A binder at this site has to cover a mixed surface, where charged side chains and exposed backbone lie among small nonpolar patches. Burying a polar group costs it its water, so the binder needs to offer a partner in exchange. The site consists of helices and loops on bacterial uS9, a protein of the small ribosomal subunit, and the binder is an antibody Fv.

Target sequence: MAVQYYEGIGRRKCATARVRILSGSGNFIVNDKNLGDYFTRFGDQETILAPFDATGETRSQYDVSVLVNGGGVTGQTDAVQLGLARAFVKMNSDYISVLRKAKLVTRDPRVKERKKPGLKRARKAPTYTKR

Starting design: VH: EVQLQQSGPELVKPGASVKMSCKASGYTFTTYYMHWVKQKPGQGLEWIGYIKPLNDDIKYNEKFKGKATLTSDKSSSTAYMELSSLTSEDSAVYYCARYGLNDYWGQGTLVTVSA VL: DIVMTQSPATLSVTPGDRVSLSCRASQSIKDFLHWYRQKSHESPRLLIKYASLRASGIPSRFSGSGSGSDFTLSINSVEPEDVGVYYCQNDKKVPYTFGSGTKLEIK

Numbering runs sequentially along each chain, not by an antibody scheme. Binder residues are marked VH or VL, and all others belong to the target. Each step mutates the parent, the best design so far. Every structure here is computed, and every gain, loss or tie is likewise an estimate rather than a measurement.

## Step 1

What happens when VL Asp31Asn and VL Phe32Trp are made together in CDR-L1?

Result: A large predicted loss, and the starting design remains the parent. There, VL Asp31 forms a salt bridge with target Arg59, while VL Phe32 rests against Gly26, Arg59 and Ser60. The variant cannot be placed reliably on the target. Removing the charge or enlarging the ring could each disturb the fit around Arg59, but their effects are not separated.

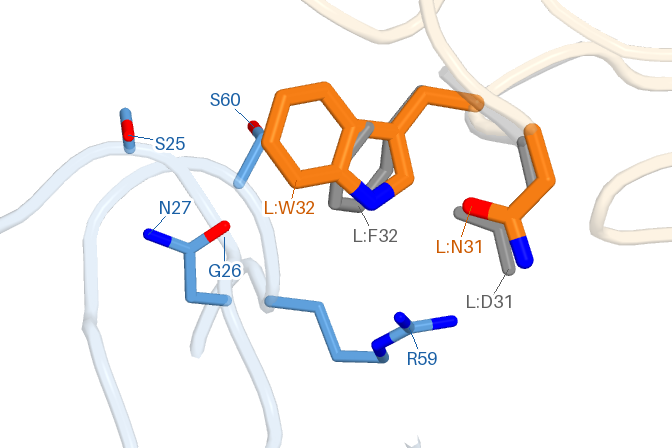
VL Asp31Asn and VL Phe32Trp are overlaid on the parent's pose, with old side chains in gray, new ones in orange, and target Ser25, Gly26, Asn27, Arg59 and Ser60 in blue. Only one of the repeated predictions is pictured each time, with dashes for its possible hydrogen bonds; the discussion ignores those that don't recur across predictions.

## Step 2

How does VL Asp31Thr in CDR-L1 fare alongside VL Asp91Asn in CDR-L3?

Result: The pair scores far below the parent and is dropped. Threonine cannot reproduce the salt bridge from VL Asp31 to target Arg59. VL Asp91 hydrogen-bonds to Ser60 through its own backbone, but the variant's pose is too uncertain to show whether that survives. Both variants lacking VL Asp31 fare badly, suggesting that its charge matters, although each carries a second mutation.

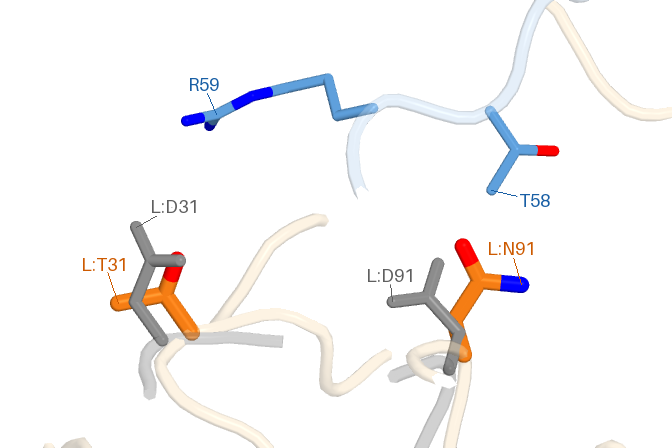
VL Asp31Thr and VL Asp91Asn are shown with target Thr58 and Arg59.

## Step 3

What does VL Asp91Ser do on its own?

Result: It brings a predicted loss and is not kept. Serine makes the same backbone hydrogen bond to target Ser60 as aspartate, so the contacts do not explain the difference. A side chain can apparently matter even where only the backbone meets the target.

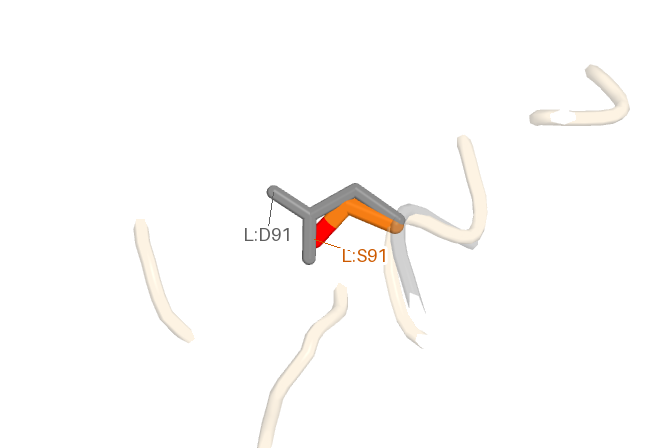
VL Asp91Ser is shown with no target residue near enough to draw.

## Step 4

Where do VH Lys52Arg in CDR-H2 and VL Lys30Gln in CDR-L1 leave the design?

Result: It scores above the parent, and both mutations carry forward. VH Arg52 keeps lysine's salt bridge to target Glu57 and hydrogen bond to Tyr95, and adds a hydrogen bond to the Thr55 backbone. Arginine's broad guanidinium group can serve several acceptors at once, which may suit this polar cluster.

VL Gln30 gives up lysine's hydrogen bonds to Asn27 and the Ser25 backbone, and only grazes that loop. Elsewhere, VL Leu53 gains packing against Glu46, and VH Tyr32 loses its packing against Ala54. Neither mutation can be credited alone.

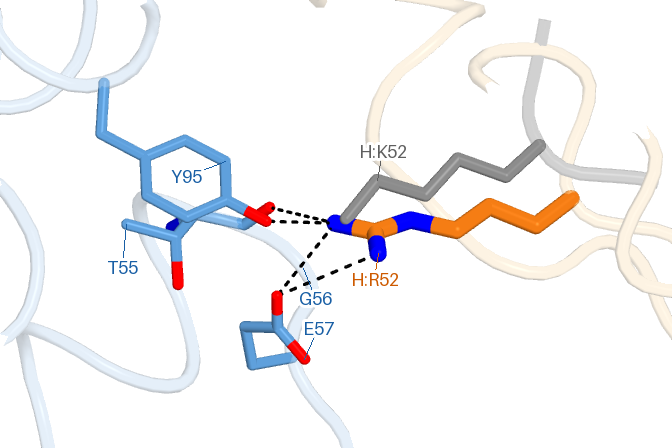
VH Lys52Arg is shown with target Thr55, Gly56, Glu57 and Tyr95.

## Step 5

What follows from pairing VH Tyr32His in CDR-H1 with VH Arg52Asn in CDR-H2?

Result: The predicted loss is large, so the parent stands. Its VH Tyr32 hydrogen-bonds to the backbone of target Asp53 and Ala54, while VH Arg52 engages Thr55, Glu57 and Tyr95. No dependable pose emerges for the variant. Both replacements are shorter, and asparagine is uncharged, so they may be unable to sustain these interactions.

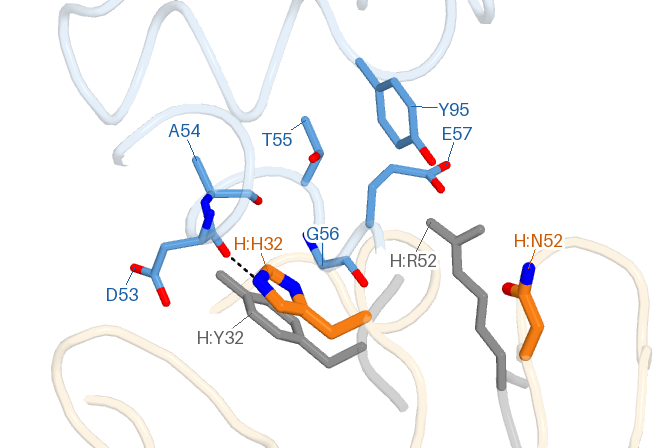
VH Tyr32His and VH Arg52Asn appear with target Asp53 through Glu57 and Tyr95.

## Step 6

How does the design respond to VH Thr31Val in CDR-H1 plus VL Arg54Leu in CDR-L2?

Result: A predicted gain makes this variant the parent. VH Thr31 hydrogen-bonds to the backbone of target Thr55, whereas valine packs against Thr55 and Val98. Valine has a methyl in place of threonine's hydroxyl, plausibly a better match for this partly nonpolar patch. Meanwhile, the packing of VL Arg54 against Phe42 gives way to a glancing contact between leucine and Glu46. Either mutation, or both, could be responsible.

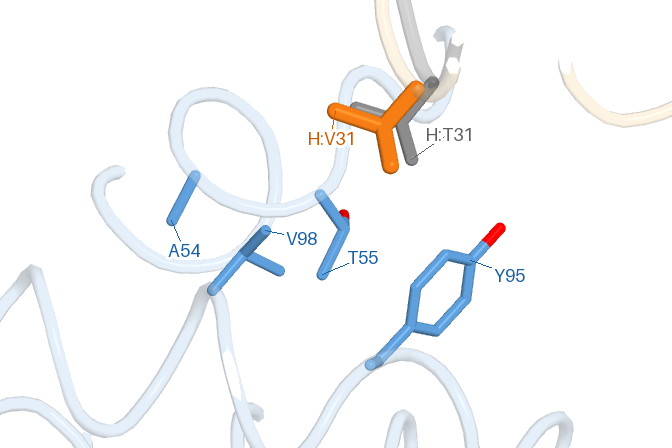
VH Thr31Val is shown with target Ala54, Thr55, Tyr95 and Val98.

## Step 7

What is the effect of VH Tyr33Leu in CDR-H1 with VL Lys92Phe in CDR-L3?

Result: The variant scores below the parent and is set aside. Tyrosine and leucine at VH 33 both merely brush the target around Gly56 and Thr58. The clearer change is at VL 92, where lysine hydrogen-bonds to the Ser25 backbone and, through its own backbone, to Ser60. Phenylalanine makes neither bond. This may contribute to the loss, even though VL Gln30 picks up a bond to the Ser25 backbone.

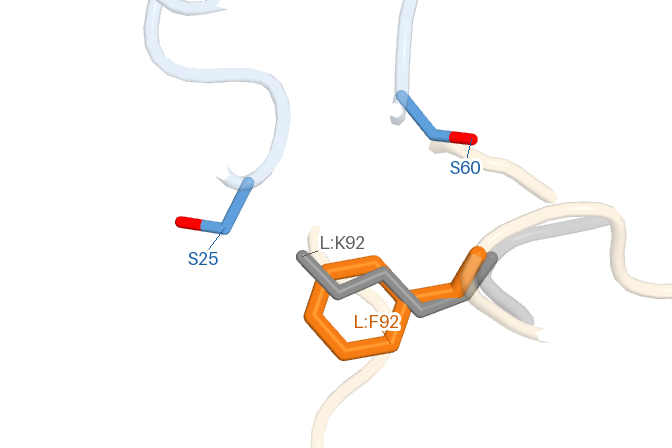
VL Lys92Phe appears with target Ser25 and Ser60.

## Step 8

How do VH Tyr33Trp in CDR-H1 and VL Leu53Tyr in CDR-L2 compare with the parent?

Result: They score far below it, and neither is kept. Tryptophan packs against target Gly56 and Glu57, where tyrosine makes little contact. VL Tyr53 adds a hydrogen bond to Glu46 but loses leucine's contact with Gln45. Although nearby VH residues gain packing, VH Tyr32 loses its hydrogen bond and packing with Asp53, and VH Arg52 loses its bond to Thr55. The added bulk may displace these neighbours from their backbone partners.

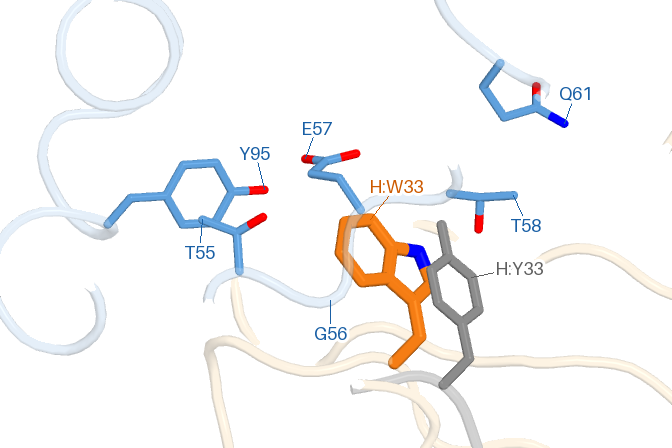
VH Tyr33Trp is shown with target Thr55 through Thr58, Gln61 and Tyr95.

## Step 9

What comes of VH Tyr99Phe in CDR-H3?

Result: This single mutation yields a predicted gain and joins the parent. Neither ring has a stable contact with the target, and elsewhere VH Tyr32 loses its packing against Asp53. The contacts therefore leave the gain unexplained. Removing the hydroxyl might help the loop settle within the antibody, but that is conjecture.

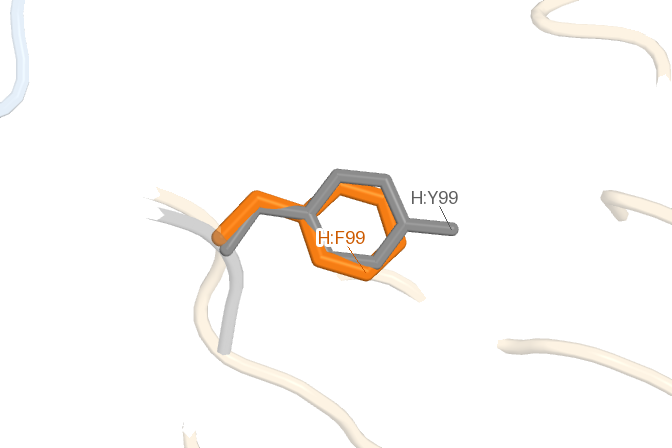
VH Tyr99Phe is shown without target residues, as none lies close enough.

## Step 10

How does VH Thr28Val in CDR-H1 score?

Result: About level with the parent, which is retained. Both side chains lie against target Val98, suggesting that this contact has no particular need for the hydroxyl.

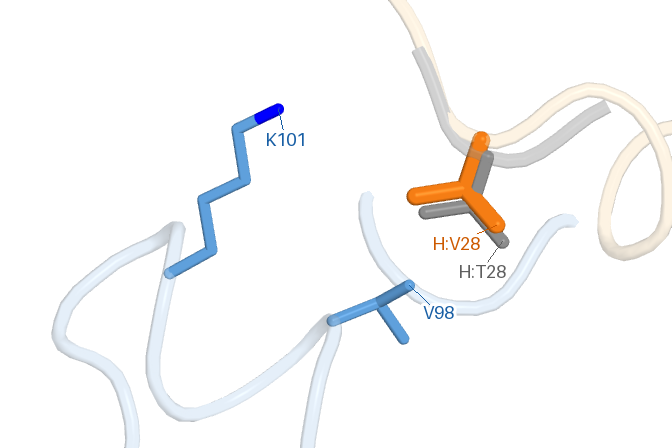
VH Thr28Val appears with target Val98 and Lys101.

## Step 11

What does VH Leu101Lys in CDR-H3 do?

Result: A predicted loss follows, so leucine stays. VH Leu101 packs against target Leu49 and Asp53, and its backbone hydrogen-bonds to Asp53. Lysine preserves the Asp53 contacts but loses Leu49, and the pose shifts. No salt bridge appears despite the nearby acid, so nonpolar contact with this helix seems more useful than a positive charge.

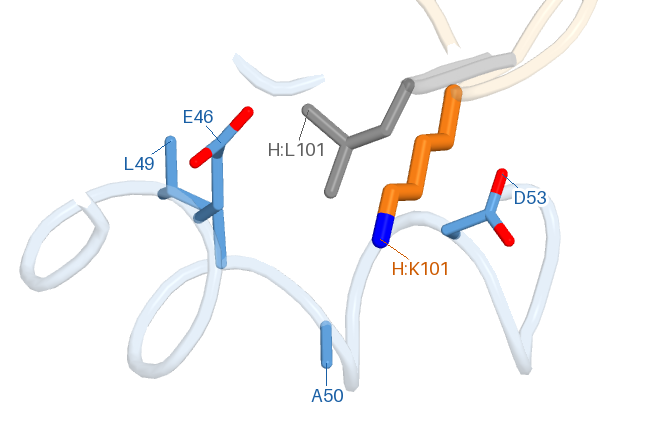
VH Leu101Lys is shown with target Glu46, Leu49, Ala50 and Asp53.

## Step 12

What happens when CDR-H1 takes both VH Thr28Asp and VH Tyr33Ser?

Result: The prediction is essentially unchanged, and the parent stays. Aspartate still lies against target Val98. Serine gives up the packing that VH Tyr33 has with Gly56 in this parent, while VH Tyr32 regains packing against Asp53. Both positions appear tolerant, though opposing effects could be cancelling.

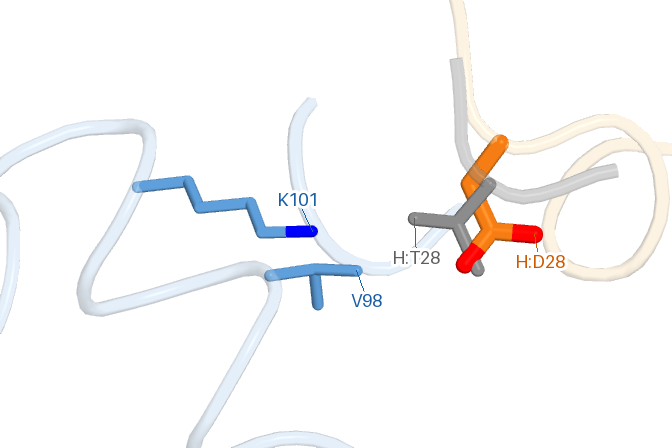
VH Thr28Asp is shown with target Val98 and Lys101.

## Step 13

How does VH Tyr32Arg in CDR-H1 fare with VL Lys92Leu in CDR-L3?

Result: The pair roughly ties with the parent and is not adopted. Arginine keeps the hydrogen bond to the backbone of target Asp53 and adds packing and a salt bridge there, but loses tyrosine's contacts with Ala54 and Gly56. VL Leu92 retains the backbone bond to Ser60, while VL Gln30 takes over bonding to Ser25. These trades may balance out.

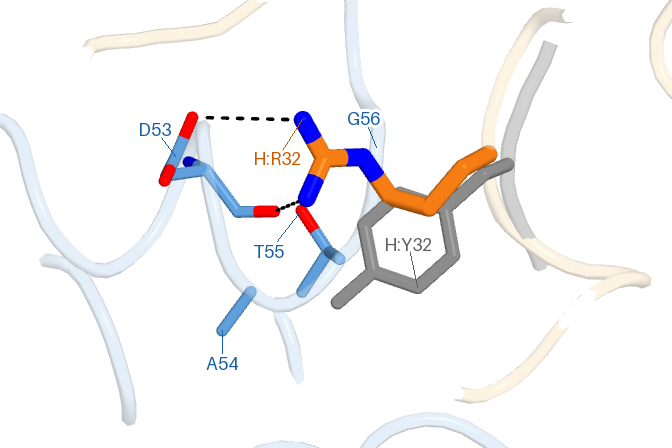
VH Tyr32Arg appears with target Asp53, Ala54, Thr55 and Gly56.

## Step 14

What is the outcome of VH Leu101Arg in CDR-H3 with VL Phe32Glu in CDR-L1?

Result: A large predicted loss leaves the parent in place. The mutations replace the leucine that meets target Leu49 and Asp53 and the ring that covers Gly26, Arg59 and Ser60. The variant has no trustworthy pose, so its contacts are unknown. Putting charges at these nonpolar packing positions is a plausible cause, consistent with the result for VH Leu101Lys.

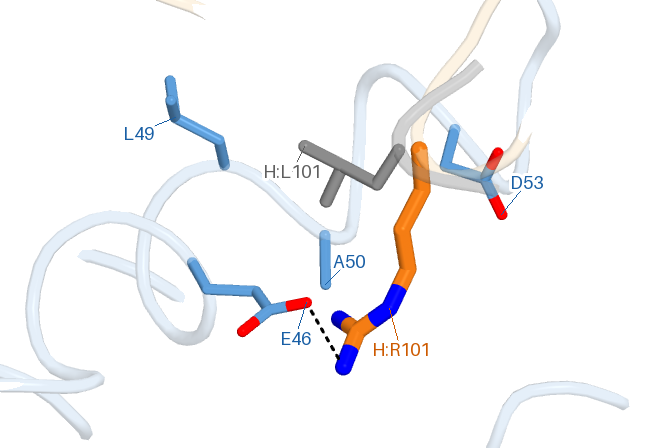
VH Leu101Arg is shown with target Glu46, Leu49, Ala50 and Asp53.

## What the predictions favor

The best design comes from step 9 and carries VH Thr31Val, VH Lys52Arg, VH Tyr99Phe, VL Lys30Gln and VL Arg54Leu. It scores far above the start, and its interface is modelled with confidence.

Final design: VH: EVQLQQSGPELVKPGASVKMSCKASGYTFTVYYMHWVKQKPGQGLEWIGYIRPLNDDIKYNEKFKGKATLTSDKSSSTAYMELSSLTSEDSAVYYCARFGLNDYWGQGTLVTVSA VL: DIVMTQSPATLSVTPGDRVSLSCRASQSIQDFLHWYRQKSHESPRLLIKYASLLASGIPSRFSGSGSGSDFTLSINSVEPEDVGVYYCQNDKKVPYTFGSGTKLEIK

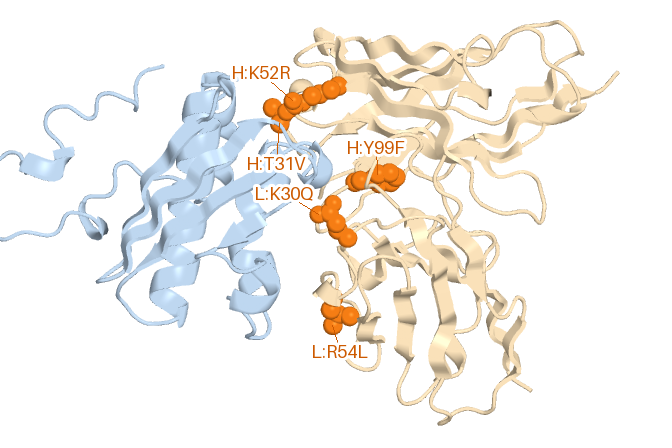
The final complex is shown with the target in pale blue, the binder in pale orange, and side chains that differ from the start as orange spheres.

The predictions favor complementary charges, with VL Asp31 facing target Arg59 and VH Arg52 facing Glu57 while also bonding to Thr55 and Tyr95. They favor hydrogen-bond donors for exposed target backbone, such as VH Tyr32 at Asp53 and Ala54 and VL Lys92 at Ser25, though both allow some substitution. The backbones of VL 91 and VL 92 hold Ser60, with aspartate preferred to serine at VL 91.

Nonpolar and aromatic side chains supply the packing: VH Leu101 and VL Tyr50 at Leu49, VL Phe32 at Arg59, and VH Val31 at Val98. Phenylalanine is preferred to tyrosine at VH 99, without steady target contact, and VH 28 is permissive.

The predictions argue against charging VH 101. With less certainty, because the mutations come in pairs, they also disfavor neutralizing VL Asp31 or VH Arg52, replacing VL Phe32, and adding bulky rings where hydrogen bonds to the target backbone may be lost.